Reading a minibinder interface on a LytS-like histidine kinase

A phenylalanine, set among leucines and isoleucines, marks a helical surface of this target, a signal transduction histidine kinase (LytS C-terminal-like) from Cupriavidus taiwanensis. Facing it is a two-helix minibinder of 64 residues. Every verdict on binding comes from computation on a modelled interface, so neither structures nor outcomes are measured.

Target sequence: MMLEHFIAYLRASLAASRATQGTVAQEAKLLRDYLALIRIRMGERLHYMVDVDPELETMPLAPMLLQPVVENAIKHGLEPKIEGGRLLVRLERRGARMLATIEDDGMGFRPSAGAGVGLSNLREGLAVLYDGDAHVRIEERSPGTAVLIDLPLPRPS

Starting binder: MSARRRQRVMLERLVPLFKDFLAFMREEVDRKERESGGPSPGQRRKFAAARQKLDELERFIDSL

The predicted pose of the binder on its target:
């Protein structure tokens, strides 16, 4: 049960760490597995949704690209809040682009506490992976934070 | 970036996450044992087996 979920996530994430390519569907599955594990720990304090446009599922996505963003939302946004809250992960097609939104209603973004280091690493990684054609925005909510990642979709070969 | 270097970067993020869950699971086993109210021999074996599995996982994670 709890051990089985952890072992499954451990195996899936290690497999993803060895992969050179992945898909949106694979990333969504890893996110759901991670969040199910966190749900065991947080109980009713966590409500989450991972909503992916079906047409995006087969699109390539670097393995574990979104994982650090979701981890930040949990670790810095929701876990510190006694009542917890809600997390939305939404992947939407926008023409020739994909918009990934990771939104929480938690504590809000705190760059001075070191939480920004993970987002800086994300920006640097995206710049390399997409030759500067990927964009990250952080939007404040009242309450919480949204991270918006705007990526190009691959062209037909 | 080489596949080996990319994997190393991912593991540096993943290992602390795995250890946090491992610590949580150890606390859960300890709490359930205390709640059992004087465990039977079968329950003692159950909790010992769970701890052994957690020890195996910890050794595996430490080897990453």

Each trial makes substitutions in the template, the leading design at that point.

Trial 1. What does p.Arg6Gly/p.Phe21Ala do to the starting binder? Prediction: it binds far worse. Binder Phe21 lay against target Phe6, Leu37, Ile38 and Arg41, while binder Arg6 only grazed the target. The variant cannot be placed reliably. Losing the ring probably leaves a hollow, though glycine may also weaken the helix.

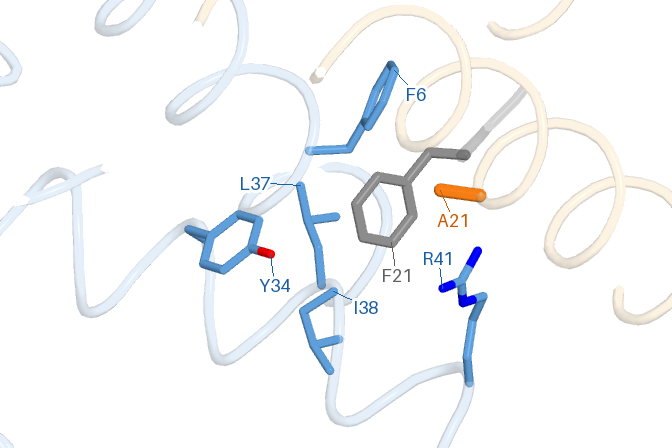
The p.Phe21Ala substitution near target Phe6, Leu37, Ile38 and Arg41, with the old side chain gray, the new one orange and target residues blue. Throughout, dashed lines are the polar contacts of just the one model drawn; a bond that most other predictions lack is treated as absent in the text.

Trial 2. How does p.Ala3Leu/p.Leu14Phe fare? Prediction: it is a far poorer binder. Binder Leu14 sat against target Ser13 and Met64, and binder Ala3 skimmed target Thr20. No dependable pose emerges. Both side chains grow, so crowding at either is plausible.

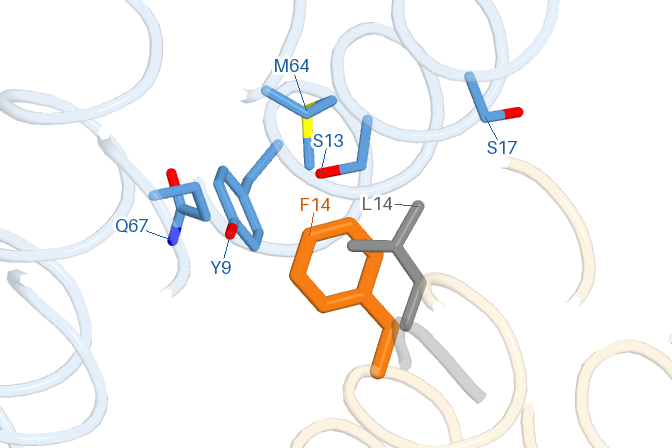
The p.Leu14Phe substitution near target Ser13, Ser17 and Met64.

Trial 3. What follows from p.Met10Asn/p.Leu17Ile? Prediction: the variant binds better and becomes the template. Binder Asn10 keeps methionine's contacts with target Ser17 and Met64 but leaves Pro63. Binder residue 17 trades target Tyr9 and Tyr34 for Glu71, which binder Arg13 also meets more closely. A small amide may suit the serine's surroundings, but neither substitution is tested alone.

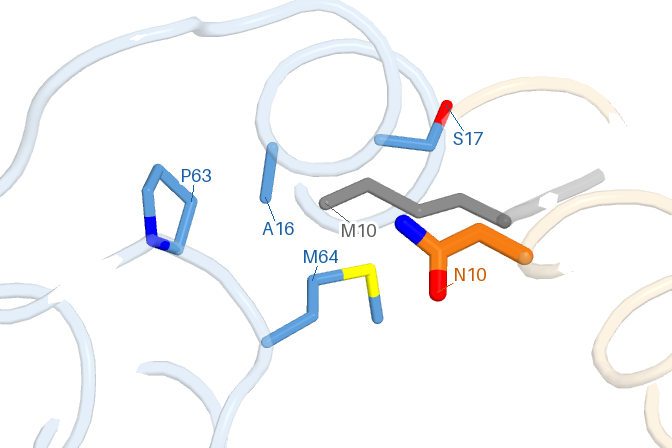
The p.Met10Asn substitution near target Ser17, Pro63 and Met64.

Trial 4. Does p.Gln7Glu/p.Phe21Leu change anything? Prediction: binding is about the same, and the template stays. Binder Glu7 adds a salt bridge to target Arg18 and contact with Ser17. Binder Leu21 retains target Phe6 and Leu37 but falls short of Ile38 and Arg41. A gain and a loss may be cancelling.

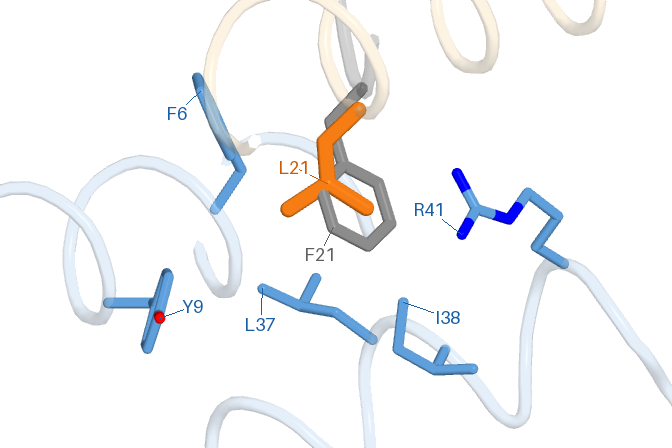
The p.Phe21Leu substitution near target Phe6, Leu37, Ile38 and Arg41.

Trial 5. What about p.Phe18Tyr/p.Phe21Leu? Prediction: this pair binds far worse. Binder Tyr18 hydrogen-bonds to target Tyr9 and Ser13 but loses Leu14, while binder Leu21 keeps the phenylalanine's partners. The binder shifts, giving up contacts with target Arg18 and Pro68 from residues 7 and 13. Changing both neighbouring rings may disturb its seating.

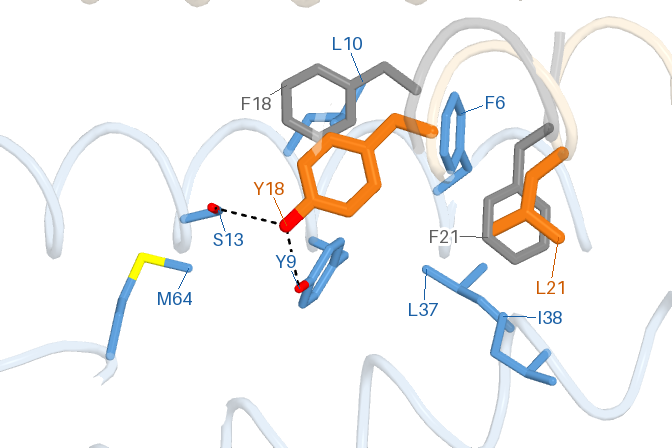
The p.Phe18Tyr/p.Phe21Leu substitutions near target Phe6, Tyr9, Ser13 and Leu37.

Trial 6. Where does p.Leu11Asn/p.Arg13Met lead? Prediction: to a poorer binder. Binder Asn11 forms a hydrogen bond with target Ser17, which leucine only brushed. Binder Met13 touches target Gln67 and Pro68 but cannot replace arginine's salt bridge to Glu71, a loss that may outweigh the new bond.

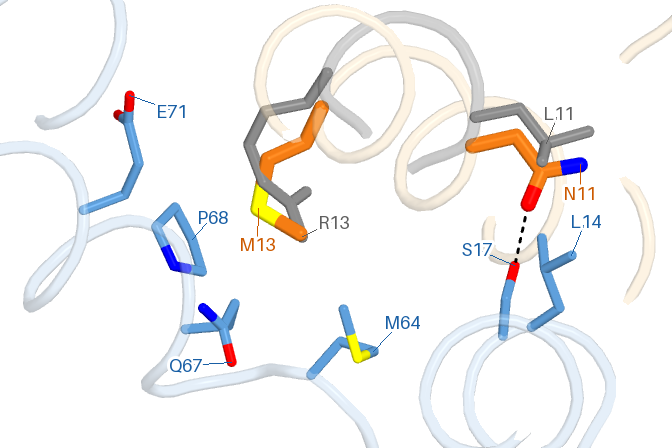
The p.Leu11Asn/p.Arg13Met substitutions near target Ser17, Gln67, Pro68 and Glu71.

Trial 7. How does the design respond to p.Phe18Ile/p.Ile61Tyr? Prediction: it binds far worse. Binder Phe18 covered target Phe6, Tyr9, Leu10 and Leu14, with binder Ile61 also meeting Phe6 and Leu10. The variant's placement is uncertain. Isoleucine may underfill this hydrophobic patch, or tyrosine may crowd it.

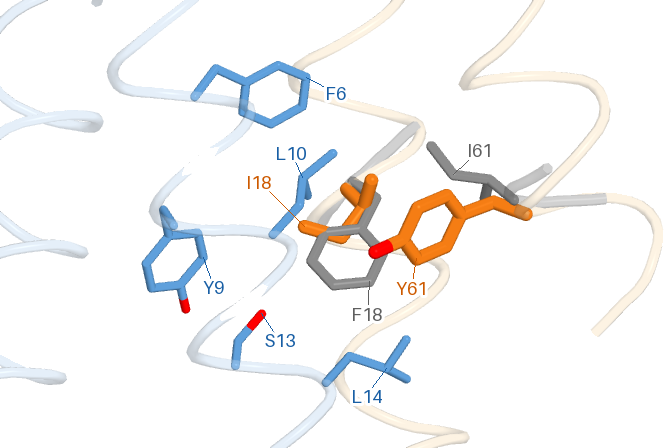
The p.Phe18Ile/p.Ile61Tyr substitutions near target Phe6, Tyr9, Leu10 and Leu14.

Trial 8. What comes of p.Gln7Glu/p.Leu22Ile? Prediction: a better binder, adopted as the template. Binder Glu7 again pairs with target Arg18, and binder Ile22 touches target Phe6 as leucine did. Contacts from binder Glu28 and Ile61 to target Met2 and Leu10, respectively, lapse. The salt bridge is a likely contributor, though the isoleucine may share the credit.

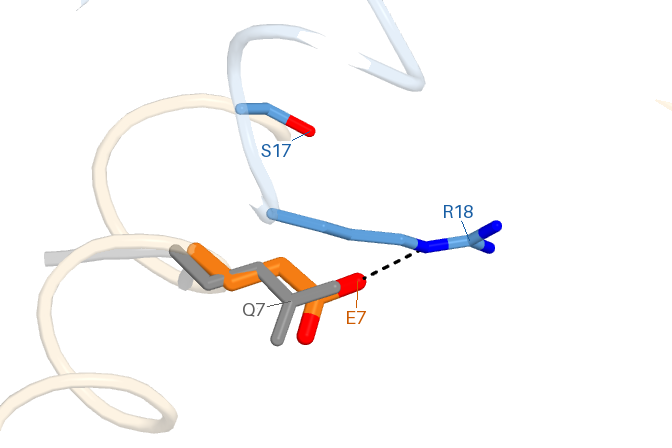
The p.Gln7Glu substitution near target Ser17 and Arg18.

Trial 9. What happens with p.Phe18Val/p.Ile61Val? Prediction: binding is far worse. Binder Val18 reaches target Phe6 and Leu10 but misses Tyr9, and binder Val61 leaves Phe6 for a glancing touch on Leu10. Contacts with target Met64 and Met2 also thin out. Both valines are hydrophobic, so the shortfall is probably one of size.

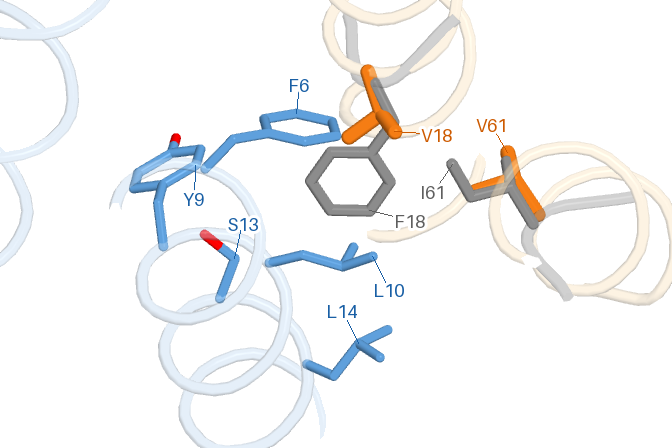
The p.Phe18Val/p.Ile61Val substitutions near target Phe6, Tyr9 and Leu10.

Trial 10. How does p.Glu7Asn/p.Phe18Glu compare? Prediction: it is a far poorer binder. Binder Asn7 exchanges the salt bridge with target Arg18 for a hydrogen bond to its backbone. Binder Glu18 keeps the ring's neighbours and bonds to target Ser13, but burying a charge beside target Phe6 and Leu10 is probably costly.

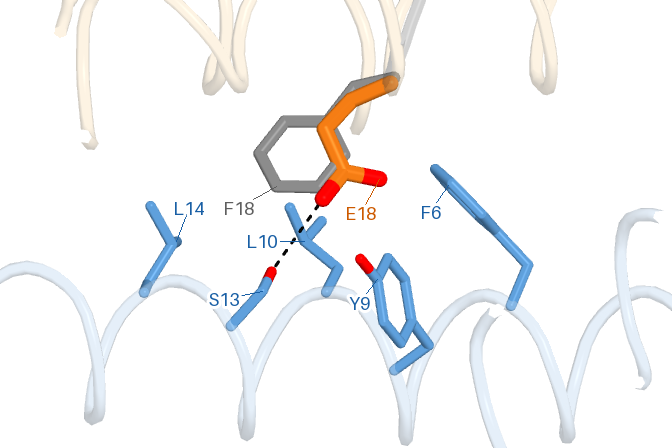
The p.Phe18Glu substitution near target Phe6, Tyr9, Leu10 and Ser13.

Trial 11. What is the effect of p.Arg13Lys/p.Asp20Ala? Prediction: the variant binds far worse. Binder Arg13 rested on target Pro68 and paired with Glu71, while binder Asp20 lightly touched target Arg41. No trustworthy complex results. Lysine keeps the charge, so arginine's reach and shape may matter, or the aspartate may do more than its contact suggests.

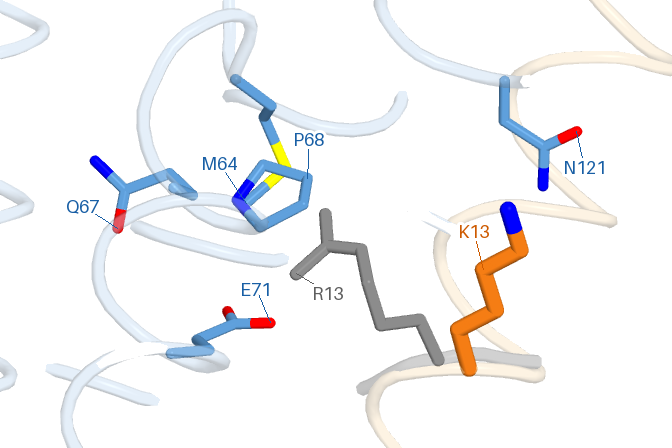
The p.Arg13Lys substitution, with the variant overlaid on the earlier design's pose, near target Gln67, Pro68 and Glu71.

Trial 12. And p.Phe18Tyr/p.Ala50Thr? Prediction: this variant binds better and takes over as the template. Binder Tyr18 keeps target Phe6, Tyr9 and Leu10, reaches Leu14 and hydrogen-bonds to Ser13. Binder Thr50 just brushes target Leu3, where alanine had no stable contact. Unlike in trial 5, binder Phe21 is present, so tyrosine's value may depend on that neighbour.

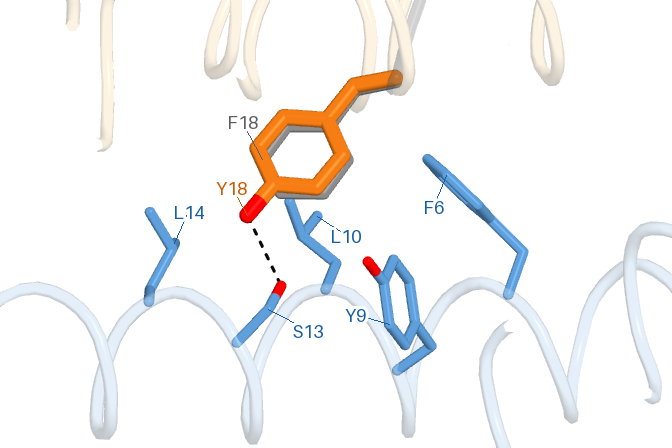
The p.Phe18Tyr substitution near target Phe6, Tyr9, Leu10, Ser13 and Leu14.

Trial 13. What does p.Glu7Gln/p.Ile17Tyr bring? Prediction: worse binding. Binder Gln7 bonds to the backbone of target Arg18 but forfeits the salt bridge. Binder Tyr17 meets target Glu71 as isoleucine did, while binder Phe21 loses target Met2 and binder Ile61 loses target Phe6. Either the missing charge or the added bulk could be responsible.

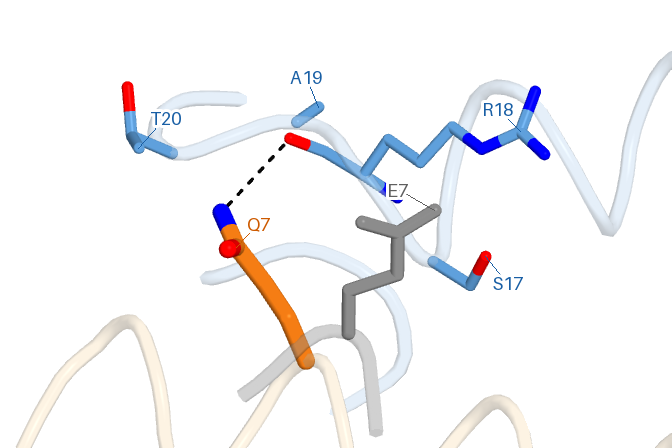
The p.Glu7Gln substitution near target Ser17 and Arg18.

Trial 14. Does p.Asn10Gln/p.Lys46Ile matter? Prediction: binding is essentially unchanged, so the template stands. Binder Gln10 still touches target Ser17 and Met64, without the hydrogen bond that asparagine makes to the Ser17 backbone in this template. Binder residue 46 has no lasting target contact either way.

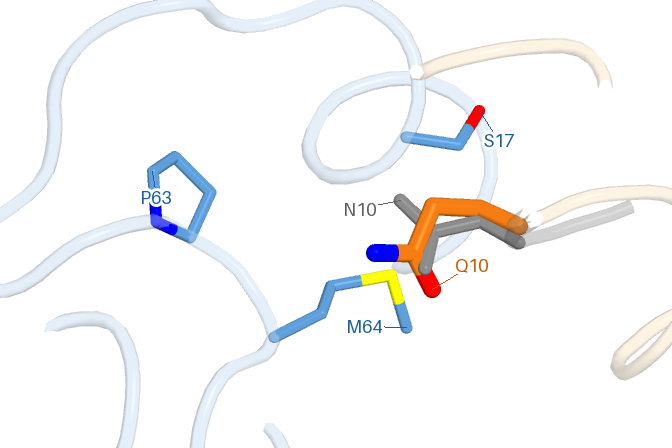
The p.Asn10Gln substitution near target Ser17, Pro63 and Met64.

Trial 15. How about p.Asn10His/p.Lys46Glu? Prediction: it binds about equally well and is not adopted. Binder His10 likewise keeps target Ser17 and Met64 without the backbone bond, which therefore seems dispensable. Binder residue 46 stays clear of the target despite its reversed charge.

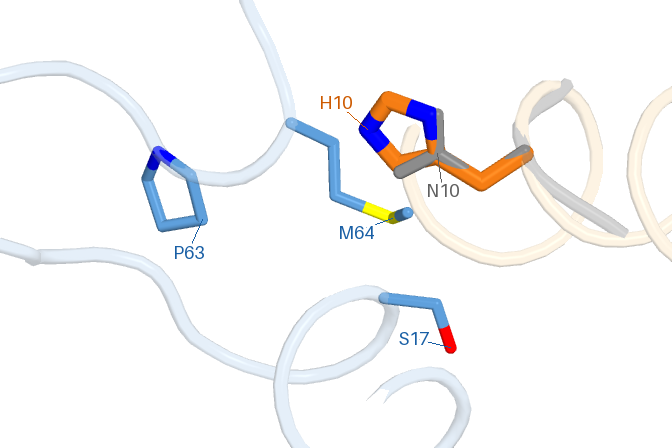
The p.Asn10His substitution near target Ser17, Pro63 and Met64.

Trial 16. What results from p.Tyr18Lys/p.Leu57Glu? Prediction: a far poorer binder. Binder Tyr18 covered the patch around target Phe6 and Leu10, and binder Leu57 lay against target Phe6 and Ile7. The model finds no convincing arrangement, probably because both charges would have to shed water against hydrophobic surface.

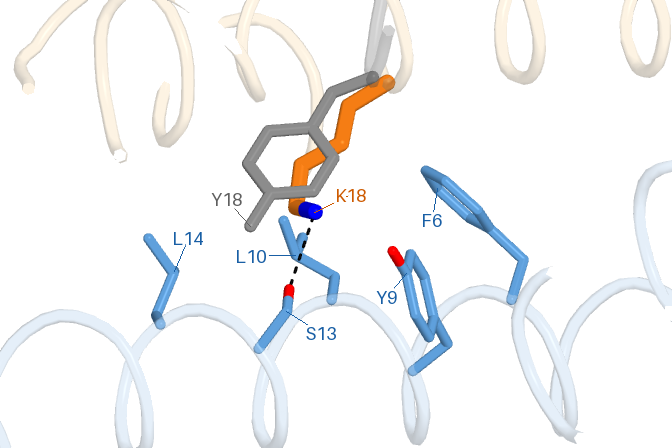
The p.Tyr18Lys substitution near target Phe6, Tyr9, Leu10 and Leu14.

Trial 17. How does p.Leu14His/p.Tyr18Phe perform? Prediction: it binds far worse. Binder His14 keeps target Met64 and bonds to Glu71 but leaves Ser13, and binder Arg13 sits less snugly against Glu71. Binder Phe18 loses target Leu14 and the Ser13 hydrogen bond. Earlier templates carried Phe18, so the histidine may explain much of the drop.

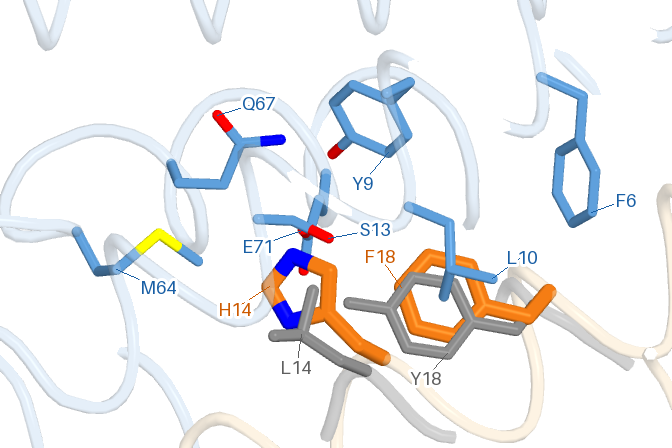
The p.Leu14His/p.Tyr18Phe substitutions near target Tyr9, Ser13, Met64 and Glu71.

Trial 18. What does p.Arg13Leu/p.Leu57Phe yield? Prediction: the design binds worse. Binder Leu13 touches target Gln67, Pro68 and Glu71 but forms no salt bridge. Binder Phe57 adds target Leu10 to Phe6 and Ile7, while binder Phe60 loses Leu10 and binder Ile61 loses Phe6. The larger ring may merely displace its neighbours, leaving the lost charge pair uncompensated.

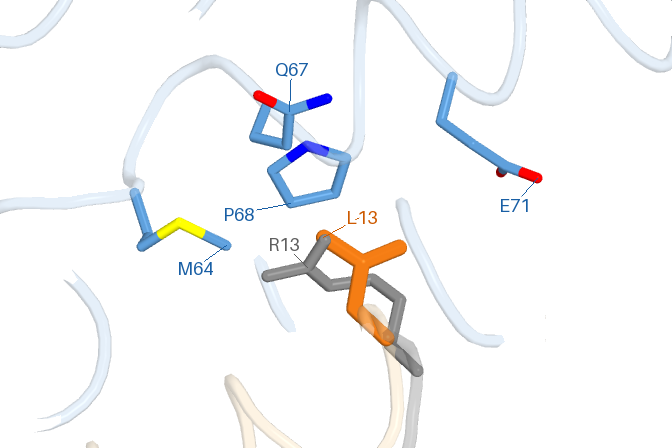
The p.Arg13Leu substitution near target Gln67, Pro68 and Glu71.

The best design overall is the template from trial 12, carrying p.Gln7Glu/p.Met10Asn/p.Leu17Ile/p.Phe18Tyr/p.Leu22Ile/p.Ala50Thr. It is predicted to bind far better than the starting binder, with a confidently modelled interface.

Final binder: MSARRRERVNLERLVPIYKDFIAFMREEVDRKERESGGPSPGQRRKFAATRQKLDELERFIDSL

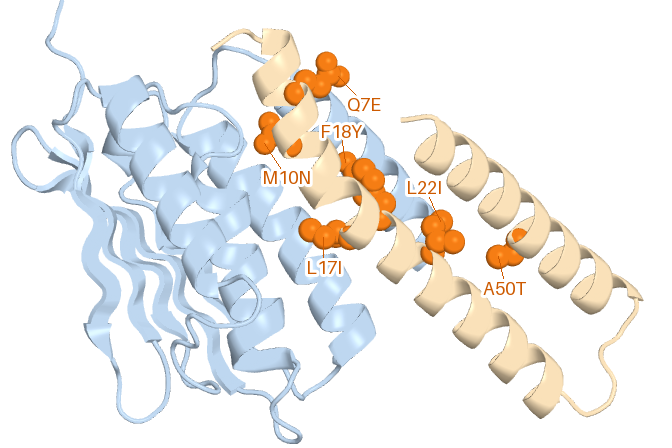
The final complex, with the target pale blue, the binder pale orange and side chains that differ from the start as orange spheres.

What does this target want? Since substitutions came in pairs, the preferences at single positions are inferences. The predictions favor two aromatic side chains around target Phe6: phenylalanine at binder 21, reaching target Leu37, Ile38 and Arg41, and tyrosine at binder 18, covering target Tyr9, Leu10 and Leu14 while bonding to Ser13. Hydrophobic binder residues Ile22, Phe24, Met25, Leu57, Phe60 and Ile61 complete that surface, and binder Leu14 fits against target Ser13 and Met64.

At the edges, the predictions favor complementary charges: glutamate at binder 7 for target Arg18, and arginine at binder 13 for target Glu71, with isoleucine nearby at 17. Binder 10 accepts asparagine, glutamine or histidine, and binder 46 appears indifferent. They argue against small or charged side chains at binder 18, alanine at 21, a ring at 14, a charge at 57, and giving up either salt bridge.